Substitutions in a minibinder against a Listeria integrase

The target was the N-terminal part of a putative phage-related integrase from Listeria.

Target sequence: MANIVKTETGWKYRVSYKEAGKYKVKSKSGFPTKKQALLAASEMEDKLHRGVDINAGEANFVETFKEWYTTFRKQKKSIENDKHYDYAIKFCEKYFVGLKINDVNRTTYQKAINEFAKTHAKETTRKRHVYVRTRHLIKTN

Starting minibinder sequence: MDWYEEAIDFAEEYAPEGSKELVREARREYEKYSDNSDSRGEKIKAKVRGVILLVIALLIANS

All structures and effects on binding described here were predicted by computation, not measured.

The first candidate changed binder asparagine 62, which lay against target Phe116, to valine. Predicted binding was essentially unchanged, and the parent sequence stayed. Valine kept that contact and added target Lys127, Val130 and Tyr131, with a backbone hydrogen bond to Lys127, but the wider contact brought no evident advantage.

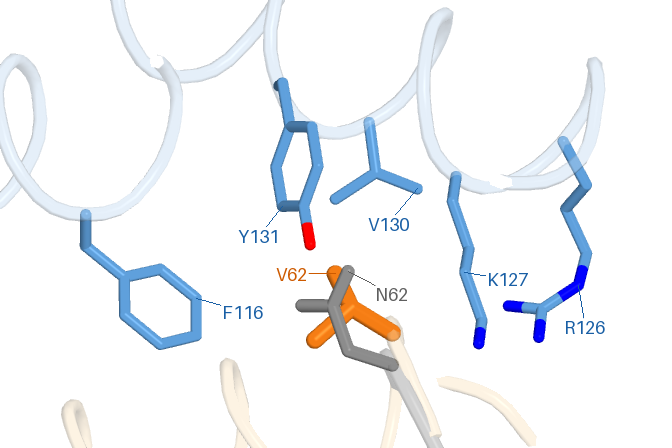
Asparagine 62 to valine, with the old side chain in gray, the new one in orange and target residues, including Phe116, Lys127 and Tyr131, in blue. The close-ups each come from a single predicted structure, whose polar contacts are dashed; the text follows the consensus of the predictions, so the two can differ.

The next candidate combined glutamate 25 to arginine with isoleucine 56 to phenylalanine. The glutamate had formed a salt bridge with target Arg73, while the isoleucine touched target His84, Tyr85 and Ala88. The modelled interaction got weaker, and no reliable bound arrangement emerged. Charge repulsion, crowding by the ring, or both could have been responsible.

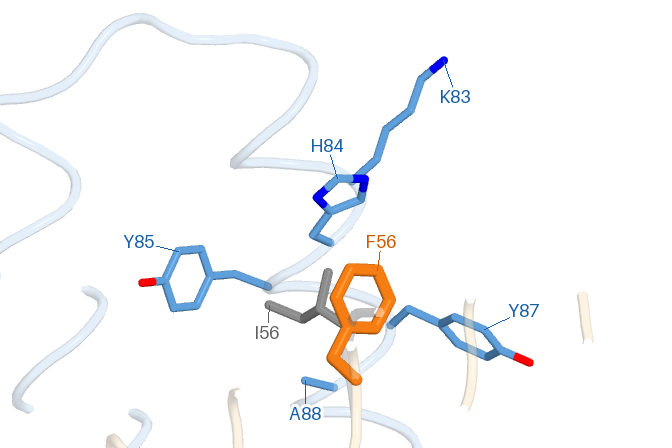
Isoleucine 56 to phenylalanine, with target His84, Tyr85 and Ala88.

Isoleucine 44, in the binder's third helix beside target Ala56 and Ile101, was changed to glutamine. Predicted binding improved, and this became the parent sequence. Glutamine kept both neighbours and added target Gly57, while binder Lys47 settled against target Ile101, although contacts with target Val52 and Phe91 were lost. A longer, polar-tipped side chain may have suited this spot better.

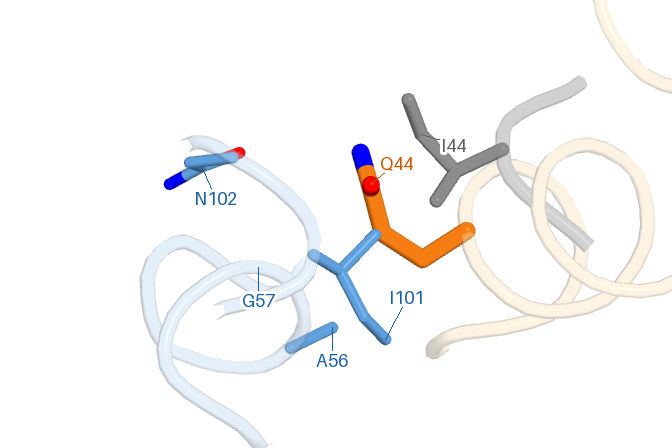
Isoleucine 44 to glutamine, with target Ala56, Gly57 and Ile101.

Glutamate 6 to lysine was paired with serine 63 to lysine. The glutamate had made a salt bridge to target Arg106, whereas the terminal serine had no steady partner. Predicted binding was greatly reduced. The binder could not be placed with confidence, plausibly because two positive charges now met, though neither substitution was tested alone.

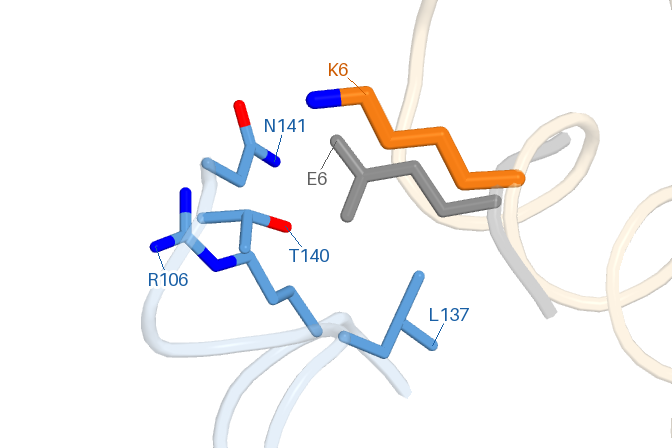
Glutamate 6 to lysine, with target Arg106 and Leu137.

In the binder's first helix, phenylalanine 10, which rested on target Val130, became tyrosine. The modelled interaction held about level, so the substitution was not kept. Tyrosine only grazed target Arg133, and binder Ala7 lost contact with target Tyr109. The added hydroxyl apparently offered little in this setting.

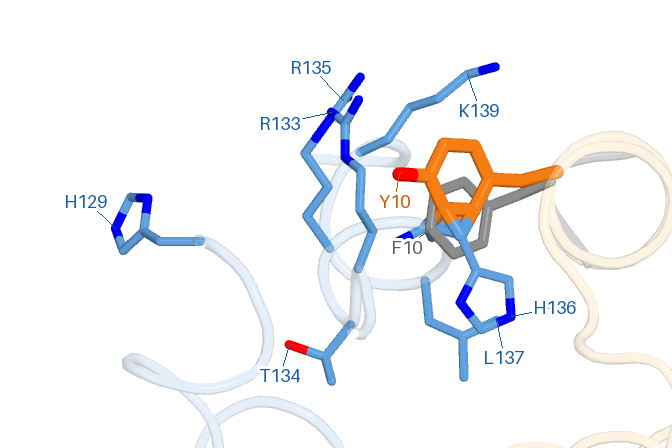
Phenylalanine 10 to tyrosine, with target Arg133, Thr134 and Leu137.

Valine 51 to tyrosine and isoleucine 52 to phenylalanine came together in the third helix. The valine had touched target Phe61 and Tyr109, and the isoleucine target Phe61, Phe65 and Tyr85. A much weaker modelled interaction followed, without a dependable structure for the complex. This aromatic surface probably lacked room for one or both new rings.

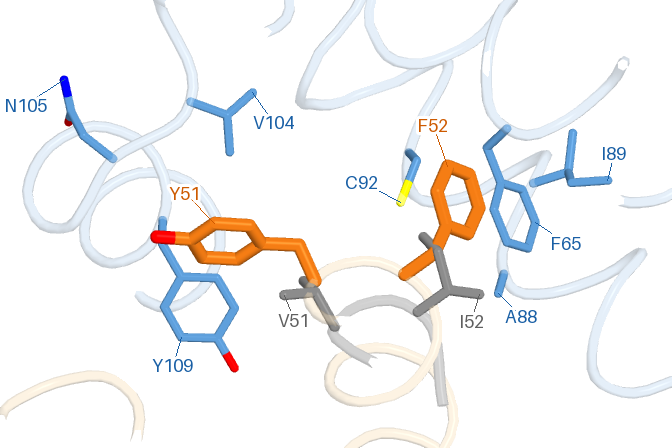
Valine 51 to tyrosine and isoleucine 52 to phenylalanine, with target Phe65, Ala88 and Tyr109.

Binder arginine 49, which leaned on target Trp68, was changed to valine. Predicted binding fell sharply. No trustworthy placement was available to explain why, but valine branches close to the backbone and may have fitted this helical position poorly.

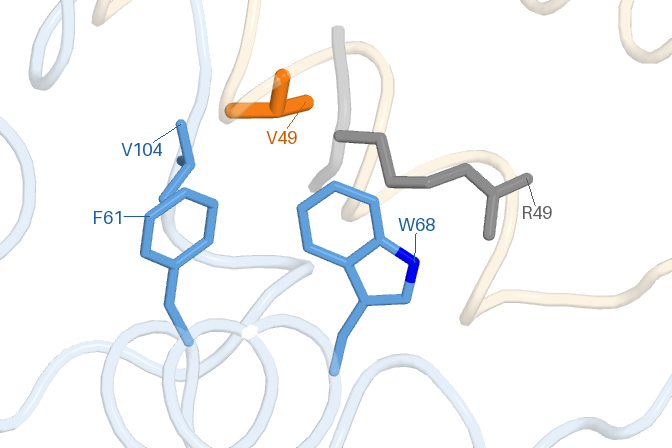
Arginine 49 to valine, overlaid on the parent complex, with target Phe61, Trp68 and Val104.

Glutamate 13 to proline altered a first-helix position with no lasting target contact. The modelled interaction weakened. Proline also found no partner, and although binder Phe10 gained target Leu137, contacts with target Ile101, Val104 and Tyr109 were lost elsewhere. Proline cannot donate a backbone hydrogen bond and may have distorted the helix.

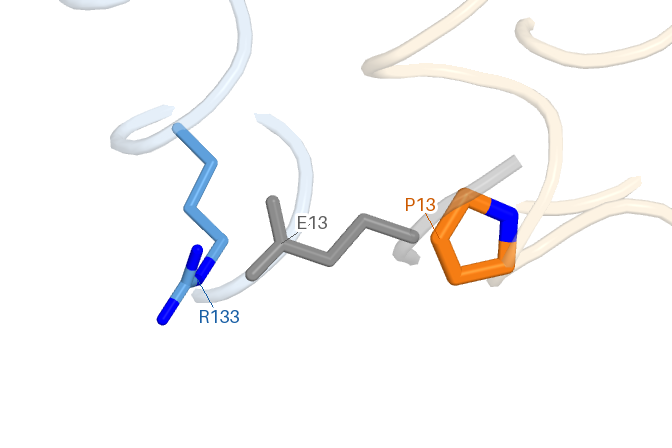
Glutamate 13 to proline, with target Arg133.

Binder valine 51, seated against target Phe61 and Tyr109, was next changed to arginine. The result was a large reduction in predicted binding, with no convincing bound structure. A long, charged side chain was probably difficult to bury among those rings.

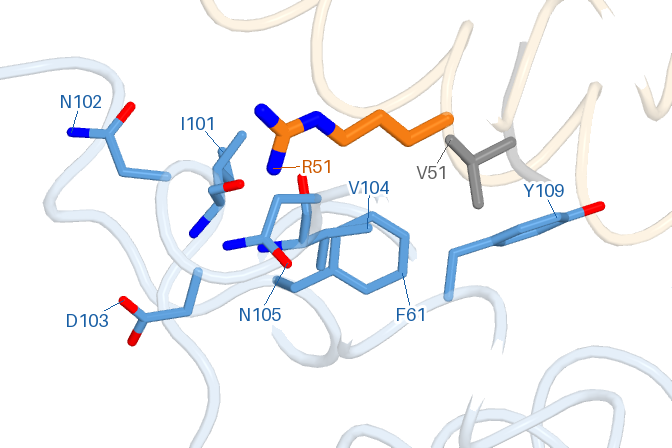
Valine 51 to arginine, overlaid on the parent complex, with target Phe61, Val104 and Tyr109.

Aspartate 38 to glutamate lengthened a binder loop residue that brushed target Arg50, Gly51 and Val52. Predicted binding stayed much the same, and the parent sequence was retained. Glutamate made no steady contact, while binder Arg40 reached target Ala56. The aspartate's faint contacts seemed dispensable.

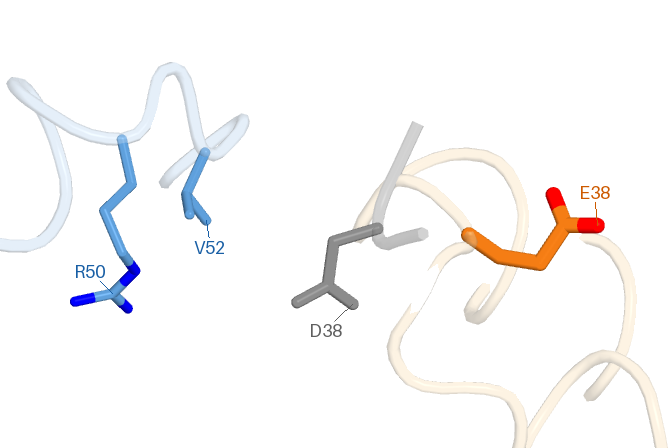
Aspartate 38 to glutamate, with target Arg50 and Val52.

Isoleucine 52 to leucine reshaped the binder side chain facing target Phe61, Phe65 and Tyr85. This reduced predicted binding. Leucine exchanged target Phe61 for Trp68, binder Lys47 stopped resting on target Ile101, and binder Phe10 gained target Thr134. Since the two isomers are similarly hydrophobic, the placement of their bulk probably mattered.

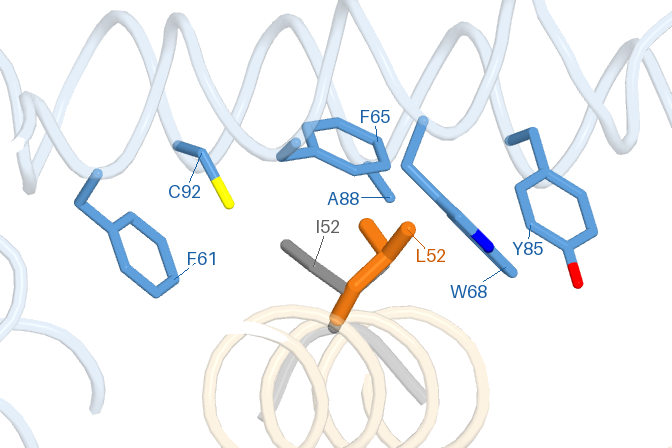
Isoleucine 52 to leucine, with target Phe61, Phe65, Trp68 and Tyr85.

Binder valine 48, nestled among target Phe61, Thr64, Phe65 and Ile101, became tryptophan. The modelled interaction got far weaker, leaving the binder's position uncertain. The double ring was likely too large for a space that valine already filled.

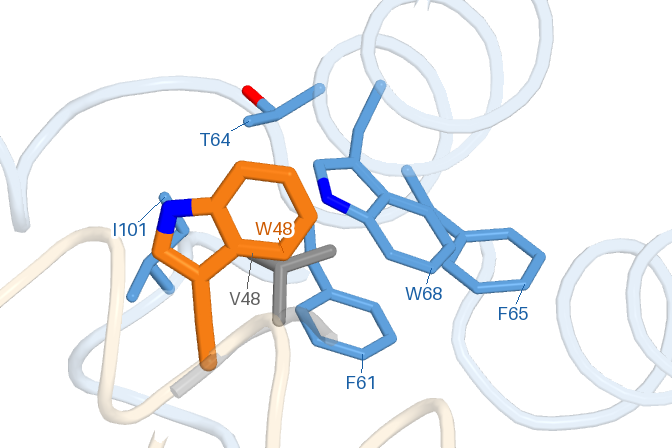
Valine 48 to tryptophan, with target Phe61, Thr64, Phe65 and Ile101.

Another candidate joined phenylalanine 10 to tyrosine with isoleucine 52 to glycine. The phenylalanine had touched target Val130, and the isoleucine target Phe61, Phe65 and Tyr85. The modelled interaction got stronger, and both substitutions entered the parent sequence.

Tyrosine now lay against target Tyr131, Val132 and Arg133, while glycine scarcely reached target Phe65. Binder Leu53, Leu58 and Leu59 gained target Trp68, Tyr131 and Phe91, respectively, and binder Ile56 lost target His84. Because the tyrosine alone had made little difference, the gain seemed to require the glycine, by itself or in combination. Removing bulk may have let the third helix settle differently.

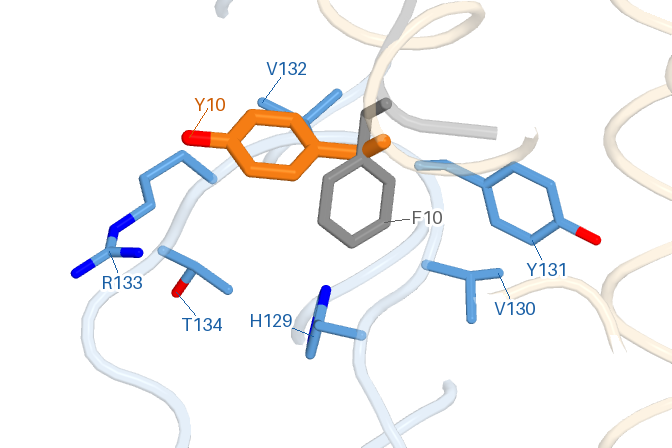
Phenylalanine 10 to tyrosine, with target Tyr131, Val132 and Arg133.

Leucine 22 to tyrosine was tried with arginine 49 to alanine. The leucine, in the second helix, had no steady target partner, and the arginine lay on target Trp68. Predicted binding was about unchanged, and the pair was not adopted. Tyrosine hydrogen-bonded to target Asn81 and His84, alanine still touched target Trp68, and binder Glu29 formed a salt bridge with target Arg73. However, binder Gln44 lost target Gly57 and binder Lys47 lost target Ile101, so gains and losses may have cancelled.

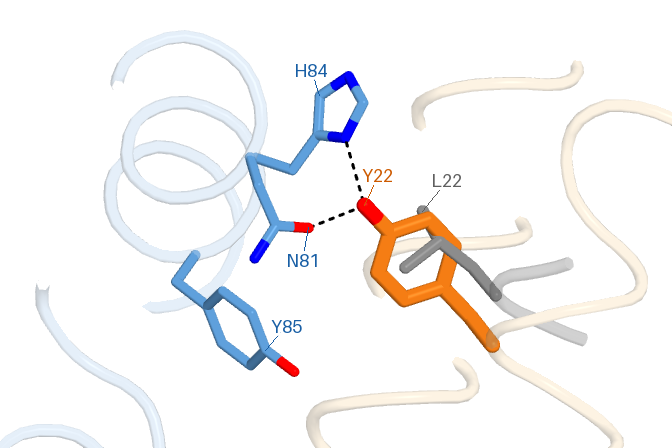
Leucine 22 to tyrosine, with target Asn81, His84 and Tyr85.

Tyrosine 14 to asparagine replaced a first-helix ring that touched target Val130. The modelled interaction was neither clearly stronger nor weaker, and the parent sequence stood. Asparagine had no stable contact, and binder Leu59 lost target Phe91. The ring had apparently contributed little.

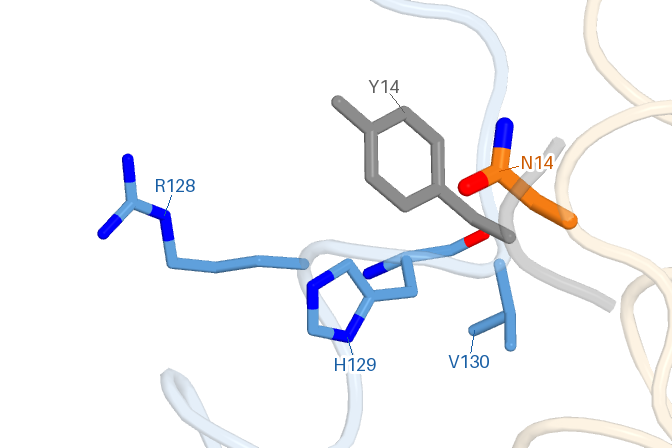
Tyrosine 14 to asparagine, with target Arg128, His129 and Val130.

Glutamate 21 to arginine and leucine 22 to tyrosine changed second-helix neighbours that both lacked steady target contacts. Predicted binding was improved, making this the parent sequence. Tyrosine again hydrogen-bonded to target Asn81 and His84 and lay against His84 and Tyr85, while arginine only skimmed the first two. Binder Ile56 regained target His84, binder Asn62 gained target Tyr131, and binder Tyr14 lost target Val130. The contacts suggested a useful role for the new tyrosine, but its effect was never separated from the arginine's.

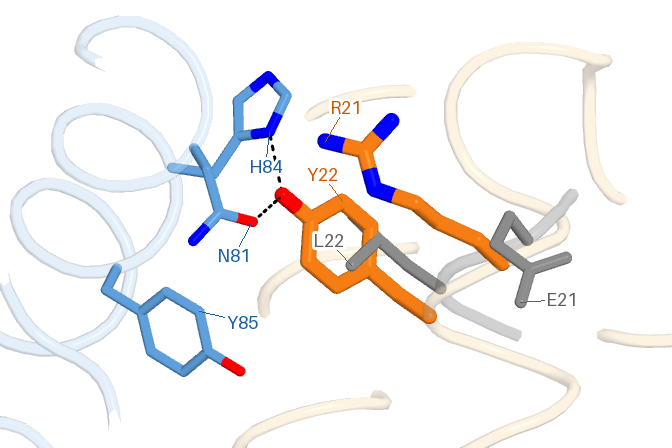
Glutamate 21 to arginine and leucine 22 to tyrosine, with target Asn81, His84 and Tyr85.

Tyrosine 22 to histidine was combined with leucine 53 to alanine. The tyrosine had engaged target Asn81, His84 and Tyr85, while the leucine lightly touched target Trp68 and Tyr85. The modelled interaction became weaker. Neither new residue held a target contact, and binder Asn62 lost target Tyr131. The shorter side chains probably fell out of reach, and either could have caused the decline.

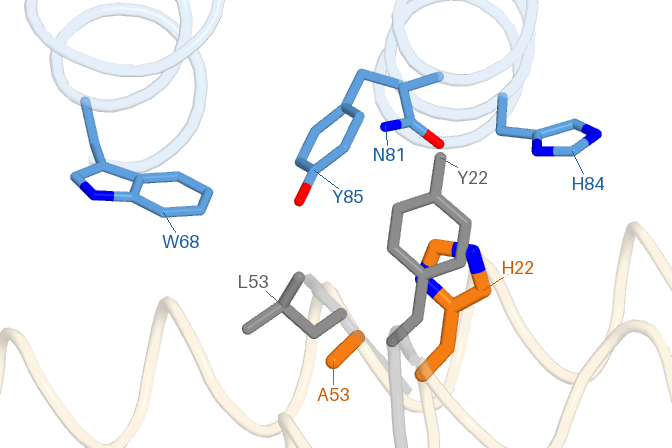
Tyrosine 22 to histidine and leucine 53 to alanine, with target Trp68, Asn81, His84 and Tyr85.

The best design overall carried phenylalanine 10 to tyrosine, glutamate 21 to arginine, leucine 22 to tyrosine, isoleucine 44 to glutamine and isoleucine 52 to glycine. Its predicted binding was greatly improved over the start, and its interface was modelled with confidence.

Final minibinder sequence: MDWYEEAIDYAEEYAPEGSKRYVREARREYEKYSDNSDSRGEKQKAKVRGVGLLVIALLIANS

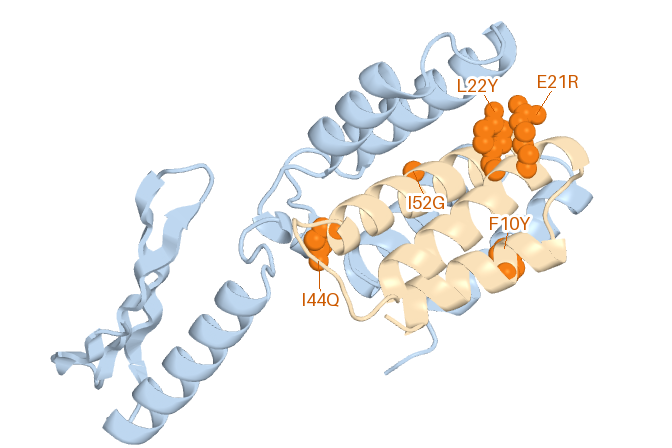
The whole final complex, with the target in pale blue, the binder in pale orange and side chains that differ from the start as orange spheres.

Against this target, the predictions favored a third helix with modestly sized hydrophobic side chains. Binder Val48, Val51, Val55, Ile56, Leu58 and Leu59 covered a largely aromatic surface that included target Phe61, Phe65, Tyr85, Phe91, Tyr109 and Phe116. Nearby, glutamine was preferred to isoleucine at binder position 44, and binder Lys47 hydrogen-bonded to the target backbone.

On the other helices, the favored design kept binder Trp3 against target Arg106 and Tyr109, and glutamates at positions 6 and 25 opposite target Arg106 and Arg73. The predictions also favored two binder pairs: Tyr10 with the minimal Gly52, and Arg21 with the hydrogen-bonding Tyr22. They disfavored tryptophan at binder position 48, valine at 49, arginine at 51, leucine at 52 and proline at 13. With less certainty, because the substitutions came in pairs, they argued against positive charges at 6 and 25, aromatic rings at 51, 52 and 56, and shorter side chains at 22 and 53.